# Fitting a nanobody to holo-[acyl-carrier-protein] synthase

A surface that mixes oily and charged side chains poses a chemical problem: a binder must cover the nonpolar parts without stranding charges away from water. The target here, holo-[acyl-carrier-protein] synthase from Streptomycetaceae, offered such a surface, built mainly from helices and a loop. The binder was a 114-residue nanobody. All structures and binding effects described here were computed, and none was measured.

Target sequence: MPAAAEAGPPPGWANLGLDIVAADRVRELIDNHGERFLLRMLTERELADCRTDEGLNTLAVCGRIAAKEAAFKTLRVADTILPWLDIEVHRAPGGWPLIELHGRAAQLAEAAGISGITVSISHDAGYAAAVAAPIPVG

Starting nanobody: DVQLQESGGGLVQAGGSLRLSCAASGSFDPYYDMGWWRQAPGKEREFVARIRGFGHTDLADSVKGRFTISIDSAENTLALQMNRLKPEDTAVYYCFAALRREYWGQGTQVTVSS

A model of the two together, with the target as the first chain:
């Protein structure tokens, strides 16, 4: 008799991360502290990527914050301190978002057998949402 | 550079409540990955609670339902409300904040008498 019992969901399924950020929360932050306050959560490049000829795109900011949090959640490390800037959101040459891991985030991903984190970002109705999934090593 | 100062520790009887506060100097912002760890005598430092982003919180299983973590962004402080305290909650409680670097306070003693 074959042992066909499922041991649980695949690693990618078990570690999905999701986050939602309200644009009103980011606008309140900016109104109270100014745009440079965002550099505590975003790199200079990330913030620059959210800027248009018409000024700062708040939904794009929300998207990056949501993506960083979604990616963080894929690491399943509630008892570990992880700086915001260890997870950076870039654009691929084709325009889609990419996650780059630095410092402790990179170390945690390596220890977990994760070669990278894929992310998708969407926004509507004054919210941005991001979903992230780990990419397992080979 | 950020300096963290804990306050609110002390001696309390089992079943009682205590509120810890952590104040930041300089550029500390309420959107750090922030929280508390604790260390009882003879034990390793253990996670208690964290708050991150726009209000995402995690609590250790041993304190869920009893402890609450919150931020006062206007006063640049982090609070840990500890209710229904037990002798096993006796420890030095350390505030932490992390953004680009990790910052830790010097700790405040909480002693829960039976």
């Amino acid at each position: 008799m074959p042992a066909a019992a499922e041991a649980g969901p695949p690693p990618g399924w078990a570690n999905l991360g999701l986050d939602i950020v309200a644009a009103d929360r980011v606008r309140e932050l900016i109104d109270n502290h100014g745009e440079r306050f965002l550099l505590r959560m975003l790199t200079e490049r990330e913030l620059a990527d959210c800027r248009t000829d018409e000024g700062l795109n708040t939904l794009a900011v929300c998207g990056r914050i949501a993506a960083k949090e979604a990616a963080f959640k894929t690491l399943r490390v509630a008892d570990t301190i992880l700086p915001w800037l260890d997870i950076e959101v870039h654009r691929a040459p084709g325009g889609w978002p990419l996650i780059e891991l630095h410092g402790r985030a990179a170390q945690l991903a390596e220890a977990a057998g994760i070669s990278g984190i894929t992310v998708s970002i969407s926004h509507d109705a004054g919210y941005a949402a991001a979903v992230a999934a780990p990419i397992p090593v080979g | 550079d950020v300096q963290l100062q804990e306050s609110g520790g002390g001696l309390v009887q089992a079943g009682g409540s205590l509120r810890l506060s952590c104040a930041a100097s300089g550029s500390f912002d309420p959107y750090y990955d922030m929280g508390w760890w604790r260390q009882a005598p003879g034990k390793e430092r253990e996670f208690v609670a964290r708050i991150r982003g726009f209000g995402h919180t995690d609590l250790a299983d041993s304190v869920k339902g009893r402890f609450t973590i919150s931020i006062d962004s206007a006063e640049n402080t982090l609070a840990l409300q500890m209710n229904r305290l037990k002798p096993e909650d006796t420890a030095v409680y350390y505030c932490f904040a992390a953004l680009r670097r990790e910052y830790w306070g010097q700790g405040t003693q909480v002693t829960v008498s039976s």

Numbering runs sequentially along each chain, not by an antibody scheme, and CDR1 to CDR3 are the nanobody's binding loops. Each round altered the current lead, the best design so far, and substitutions were carried forward only if predicted binding improved.

Round 1. Arg100Asp reversed the charge of a CDR3 residue that had rested against target Leu85. Predicted affinity rose, and this design became the current lead. The aspartate made no steady contact, and binder Asp29 lost its salt bridge to target Arg40, so the contacts offered no clear explanation. Removing a positive charge near Arg40 may have eased repulsion.

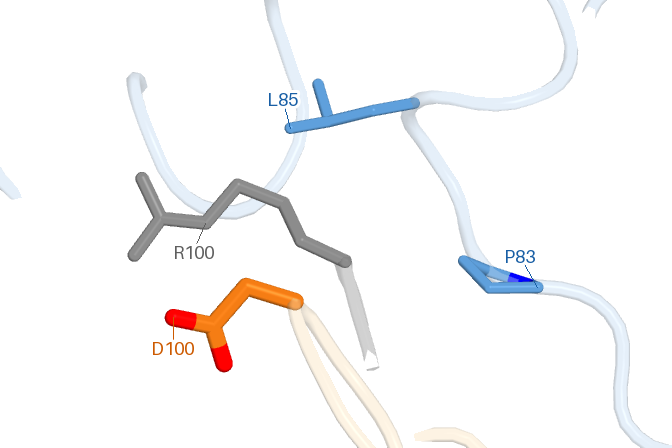
Arg100Asp beside target Pro83 and Leu85, with the old side chain gray, the new one orange and target residues blue. Each close-up shows one of several predicted models, with close polar atoms joined by dashes; the discussion ignores those that don't recur across predictions.

Round 2. Tyr32Leu in CDR1 was combined with Gly53Ile in CDR2. The tyrosine had hydrogen-bonded to target Arg40, while the glycine had only grazed target Glu69 and Trp84. Computed binding went up, and both substitutions were kept. Leu32 settled against target Phe37 and Met41, and Ile53 reached target Ile65, Glu69 and Trp84. Branched nonpolar side chains probably suited this largely oily patch, though neither substitution could be credited alone.

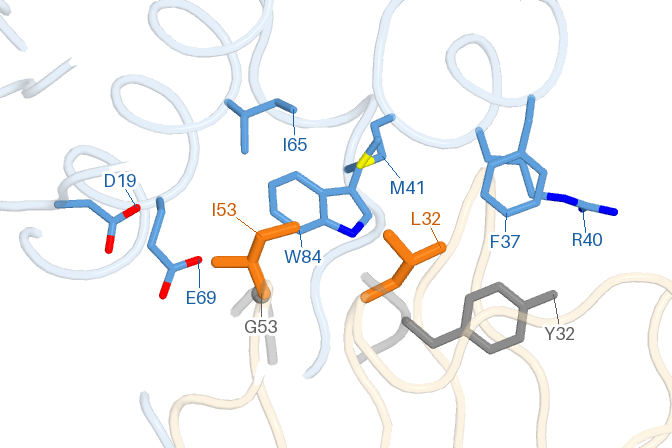
Tyr32Leu and Gly53Ile among target residues including Phe37, Arg40, Met41, Ile65, Glu69 and Trp84.

Round 3. Phe54Leu came with Asp100Tyr. In CDR2, Phe54 had lain against target Val21, Arg25 and Leu29. Asp100 by now touched target Leu85 and held target Arg40 through a salt bridge and a backbone hydrogen bond. The variant was predicted to bind far more weakly. It could not be placed reliably on the target, so losing the aromatic ring, the charge or both could have been responsible.

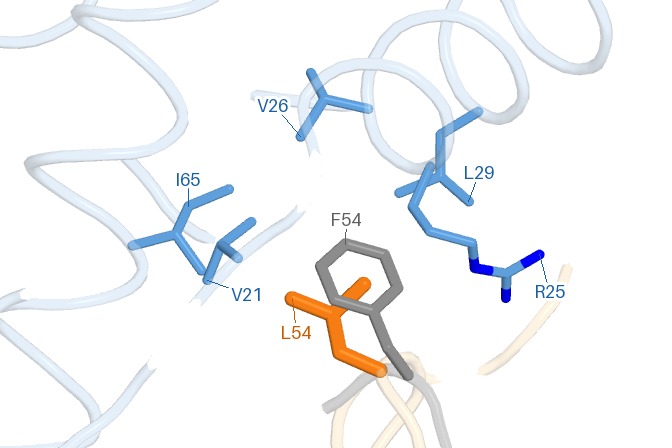
Phe54Leu with target Val21, Arg25, Val26, Leu29 and Ile65.

Round 4. Arg101Asn removed a CDR3 charge that had only brushed target Pro83. Predicted affinity rose, giving a new current lead. Asn101 found no steady partner, but the nanobody shifted: its Asp29 regained the salt bridge to target Arg40, and its Pro30 met target His33 and Phe37. The benefit seemed indirect, perhaps arising from a better seat for CDR1.

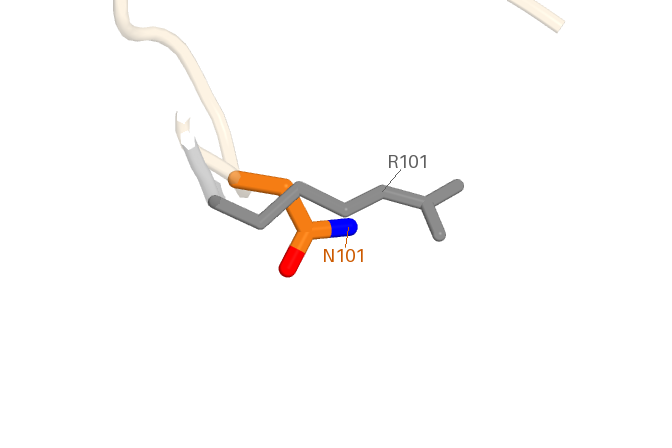
Arg101Asn, with the old binder laid onto the new pose and no target residue near enough to draw.

Round 5. Pro30Asp replaced the CDR1 proline lying against target His33 and Phe37. Computed binding went down. The aspartate kept both contacts and added a hydrogen bond to His33, but binder Asp29 lost target Phe37 and Arg40. Proline restricts the backbone, and that stiffness may have helped position its neighbor.

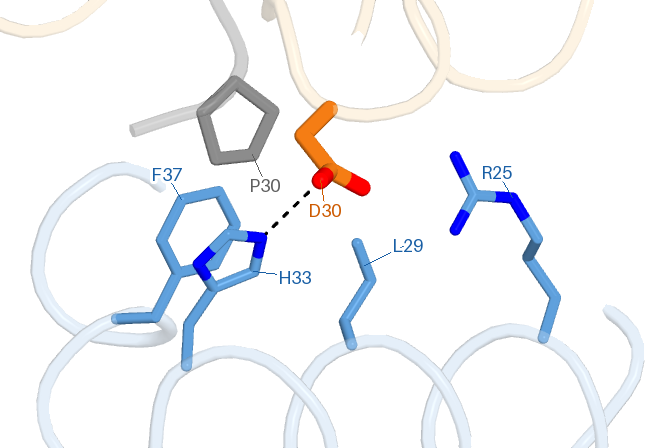
Pro30Asp near target Leu29, His33 and Phe37.

Round 6. His56Ser shortened a CDR2 side chain that had leaned on target Phe72 and Lys73. This design was predicted to bind more weakly. Serine hydrogen-bonded to target Glu69 and Lys73, while binder Arg50 lost Phe72, and binder Leu32 and Arg52 lost target Trp84. The new bonds, which compete with water, apparently did not repay the loss of the ring's packing.

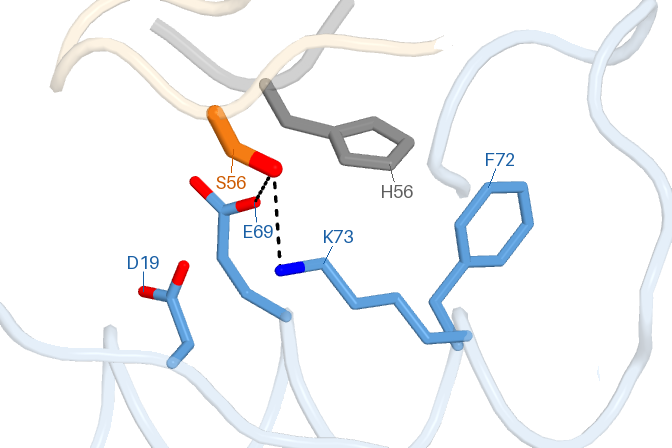
His56Ser with target Asp19, Glu69, Phe72 and Lys73.

Round 7. Asp29Lys and Ala98Lys put lysines into CDR1 and CDR3. Asp29 had touched target Phe37 and paired with target Arg40, whereas Ala98 had scarcely reached target Ile81. Predicted affinity fell. Lys98 lay against Ile81, but Lys29 had no steady partner. Giving up the salt bridge was a plausible cost, although the two effects were not separated here.

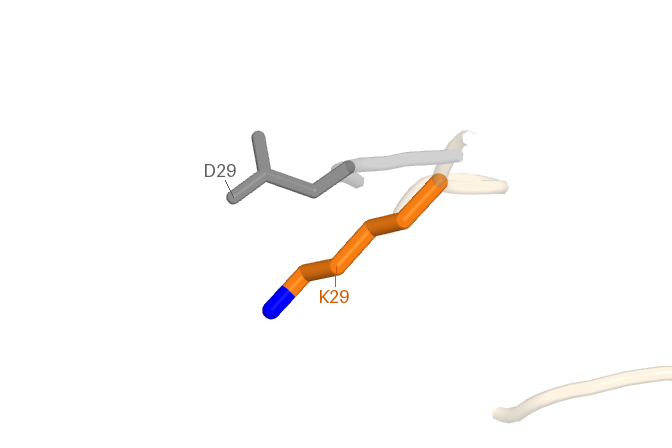
Asp29Lys, with the old binder laid onto the new pose and no target residue within drawing range.

Round 8. Pro30Asp and His56Ser were applied together, replacing the proline beside target His33 and Phe37 and the histidine beside target Phe72 and Lys73. Computed binding went down sharply. Asp30 only skimmed its neighbors, Ser56 bonded to target Glu69 alone, and binder Asp29 again lost target Arg40. Disturbing two separate parts of the interface probably compounded the single losses.

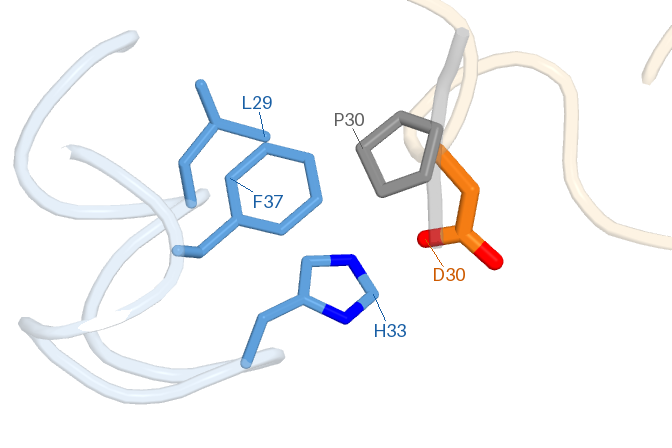
Pro30Asp beside target Leu29, His33 and Phe37.

Round 9. Asp33Val changed a CDR1 residue in only light contact with target Ile81 and Leu82. The result was a large fall in predicted affinity. Valine just reached target Thr80, and binder Leu32, Phe47 and Arg50 lost target Trp84, Ala78 and Phe72, respectively. Such scattered changes suggested that the aspartate had supported the shape of the binding surface.

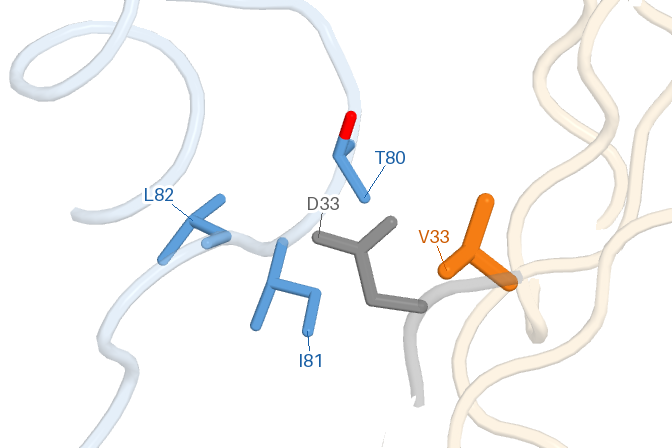
Asp33Val with target Thr80, Ile81 and Leu82.

Round 10. Ala98Lys was tried alone, at the alanine on the fringe of target Ile81. The design was predicted to bind much more weakly. Lysine made fuller contact with Ile81, but binder Asp29 lost target Phe37 and Arg40. A long, charged side chain may have fitted poorly here, though the contacts did not explain why it cost more alone than with Asp29Lys.

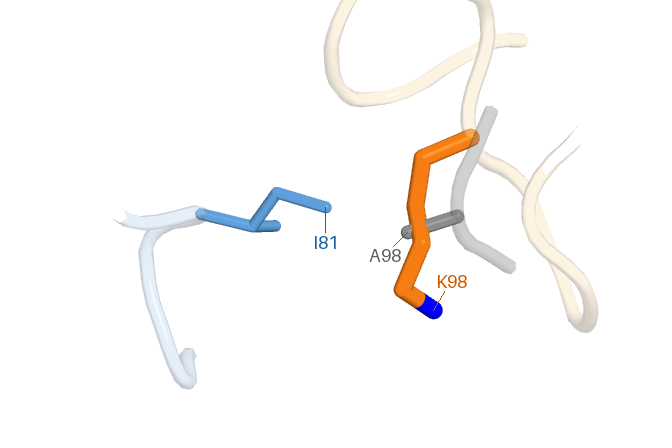
Ala98Lys next to target Ile81.

Round 11. Tyr31His altered a CDR1 residue that had no steady target contact in the current lead. Computed binding went down. Histidine made none either, but the pose moved, binder Pro30 left target His33 and Phe37, and binder Asp1 replaced Asp29 as the partner of target Arg40. The tyrosine may have helped shape its loop.

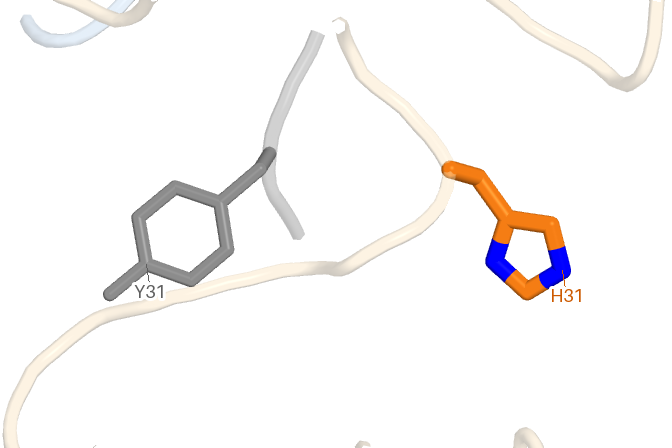
Tyr31His, with the old binder laid onto the new pose and no target residue close enough to show.

Round 12. Pro30Asp was paired with Tyr31His. The proline had touched target His33 and Phe37, and the tyrosine had lacked a steady partner. Predicted affinity fell steeply. Asp30 still touched both target residues and His31 remained without a partner, so the contacts did not account for the loss.

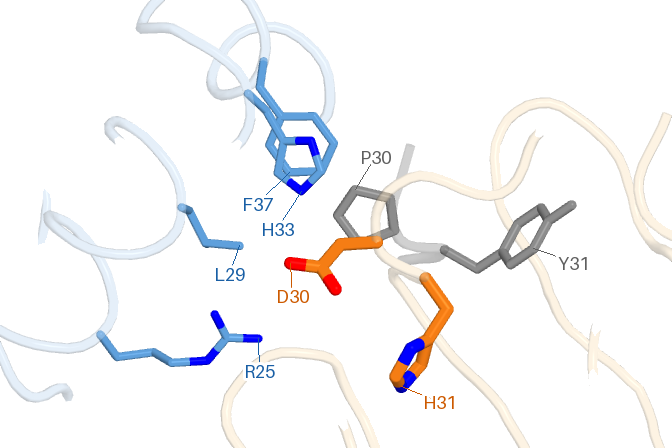
Pro30Asp and Tyr31His near target Arg25, Leu29, His33 and Phe37.

Round 13. His56Arg lengthened the side chain that had rested on target Phe72 and Lys73. Computed binding dropped a long way. Arginine instead formed a salt bridge with target Asp19 and a hydrogen bond to the backbone of target Ile20, while binder Phe54, Asp58 and Leu99 lost target Met41, Ala78 and Arg40, respectively. As with serine, new polar bonds seemed a poor trade for the histidine's fit.

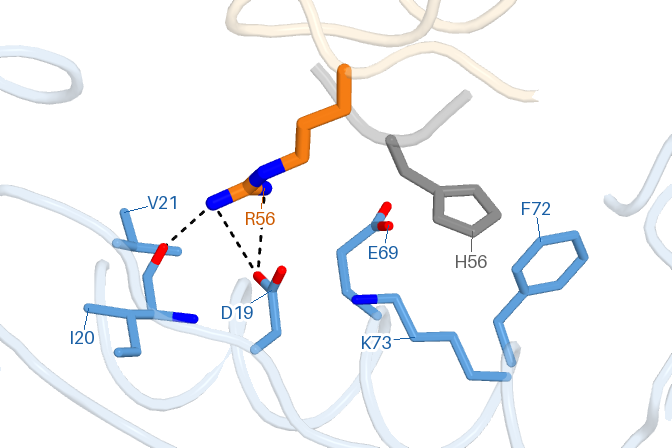
His56Arg among target Asp19, Ile20, Glu69, Phe72 and Lys73.

Round 14. Ile53Met was combined with Leu99Arg. Ile53 had touched target Phe37 and Trp84, and Leu99 in CDR3 had touched target Phe37 and Arg40. The pair was predicted to bind more weakly. Met53 contacted target Leu29, Phe37 and Met41 but left Trp84, and Arg99 sat close to the like charge of Arg40. Either repulsion or altered packing could have contributed.

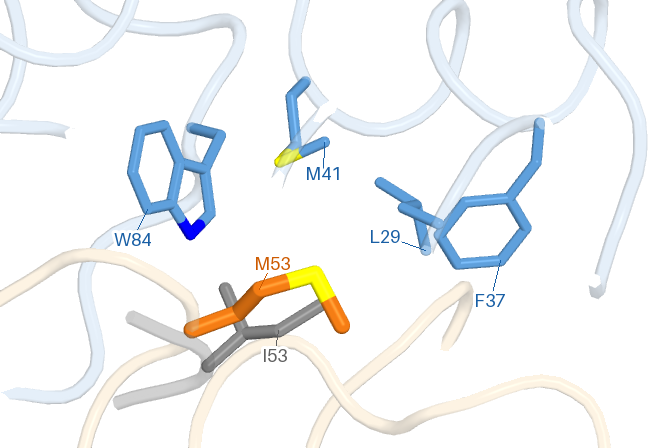
Ile53Met with target Leu29, Phe37, Met41 and Trp84.

Round 15. Pro30Asp joined Ala98Lys, changing the proline against target His33 and Phe37 and the alanine just within reach of target Ile81. Predicted affinity fell. Asp30 hydrogen-bonded to His33 and Lys98 lay against Ile81, while binder Asp29 lost target Arg40 and approached the like charge of target Glu28, a probable penalty. The fall was smaller than with Ala98Lys alone, so the effects did not simply add.

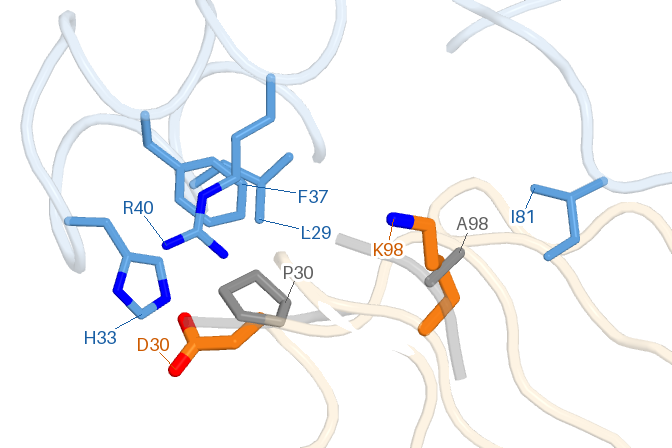
Pro30Asp and Ala98Lys with target Leu29, His33, Phe37, Arg40 and Ile81.

Round 16. Pro30Leu came with Arg50Asn. Pro30 had contacted target His33 and Phe37, while Arg50 in CDR2 had touched target Phe72 and hydrogen-bonded to the backbone of target Ala78 and Thr80. Computed binding went down markedly. Leucine kept the proline's contacts, but Asn50 had no steady partner and binder Asp29 lost its salt bridge. Asparagine was probably too short to reach the target loop, though either substitution could have done harm.

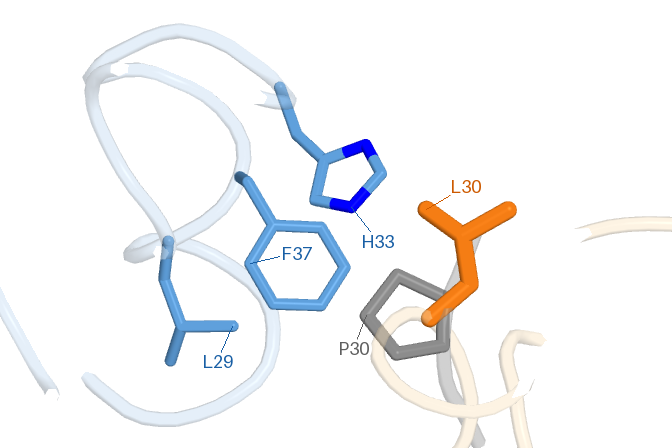
Pro30Leu beside target Leu29, His33 and Phe37.

Round 17. Arg50Met, made alone, replaced the arginine linking target Phe72 with the backbone of target Ala78 and Thr80. The variant was predicted to bind more weakly. Methionine only brushed target Thr80 and Ile81, and binder Arg52 lost its salt bridge to target Glu69. Like the asparagine result, this suggested that the position needed both length and hydrogen-bond donors.

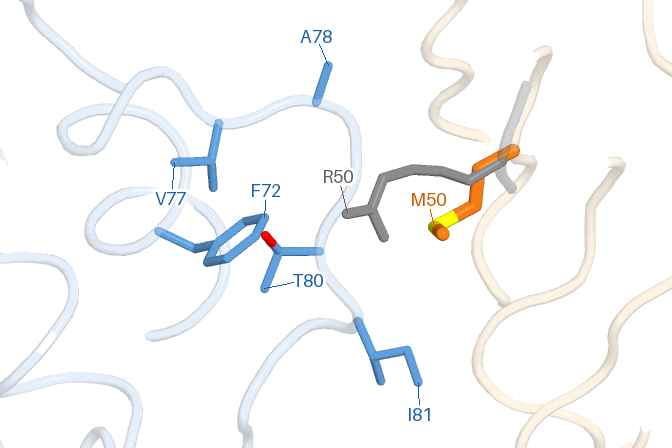
Arg50Met with target Phe72, Val77, Ala78, Thr80 and Ile81.

Round 18. Asp33Ser put a small, neutral polar residue at the position that had lightly touched target Ile81 and Leu82. Predicted affinity fell substantially. Serine made no steady contact, the pose shifted, and binder Asp29 and Pro30 lost their holds on target Arg40, His33 and Phe37. With valine also disfavored, the carboxylate itself seemed to matter, perhaps by organizing the binder's own loops.

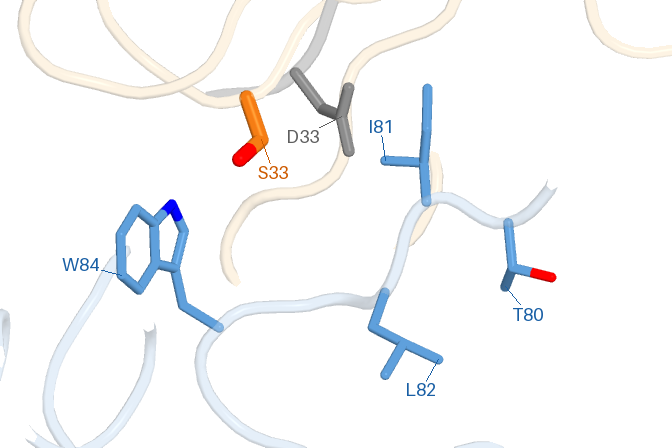
Asp33Ser near target Thr80, Ile81, Leu82 and Trp84.

The best design overall came from round 4 and carried Tyr32Leu, Gly53Ile, Arg100Asp and Arg101Asn. It was predicted to bind far more tightly than the starting nanobody, and its interface was modelled with confidence.

Final nanobody: DVQLQESGGGLVQAGGSLRLSCAASGSFDPYLDMGWWRQAPGKEREFVARIRIFGHTDLADSVKGRFTISIDSAENTLALQMNRLKPEDTAVYYCFAALDNEYWGQGTQVTVSS

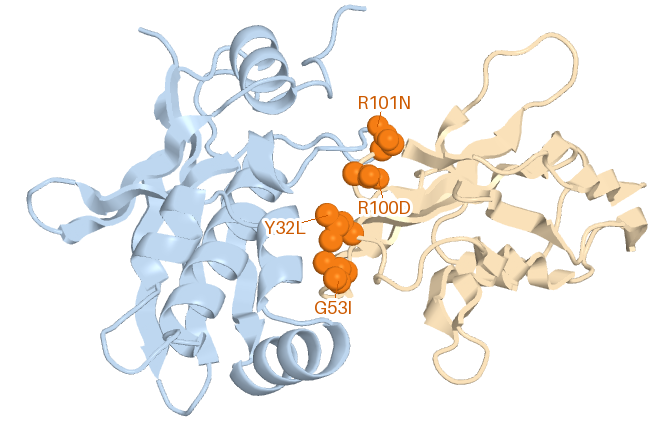
The whole final complex, with the target pale blue, the binder pale orange and side chains that differ from the start as orange spheres.

For this target, the predictions favored nonpolar cover over the helices. Binder Leu32 and Ile53, introduced together, met target Phe37 and Trp84, and binder Leu99 also met Phe37. The ring of binder Phe54 spanned a patch including target Val21, Val26, Leu29, Met41 and Ile65, although it was never changed alone. Binder Phe47 and Phe96 lay against the target loop from Ala78 to Ile81.

Around that packing, the favored design placed charges precisely: binder Asp29 opposite target Arg40, binder Arg52 opposite target Glu69, and binder Arg50 against the backbone of the target loop. The predictions also preferred histidine at binder position 56, beside target Phe72 and Lys73, and retained binder Pro30, Tyr31 and Asp33, probably in part for loop shape. They argued against lysine at binder position 98, arginine at 100 and 101, and, less certainly, positive charges at 29 and 99, which faced target Arg40. They also discouraged trading well-fitted packing for an extra hydrogen bond or salt bridge.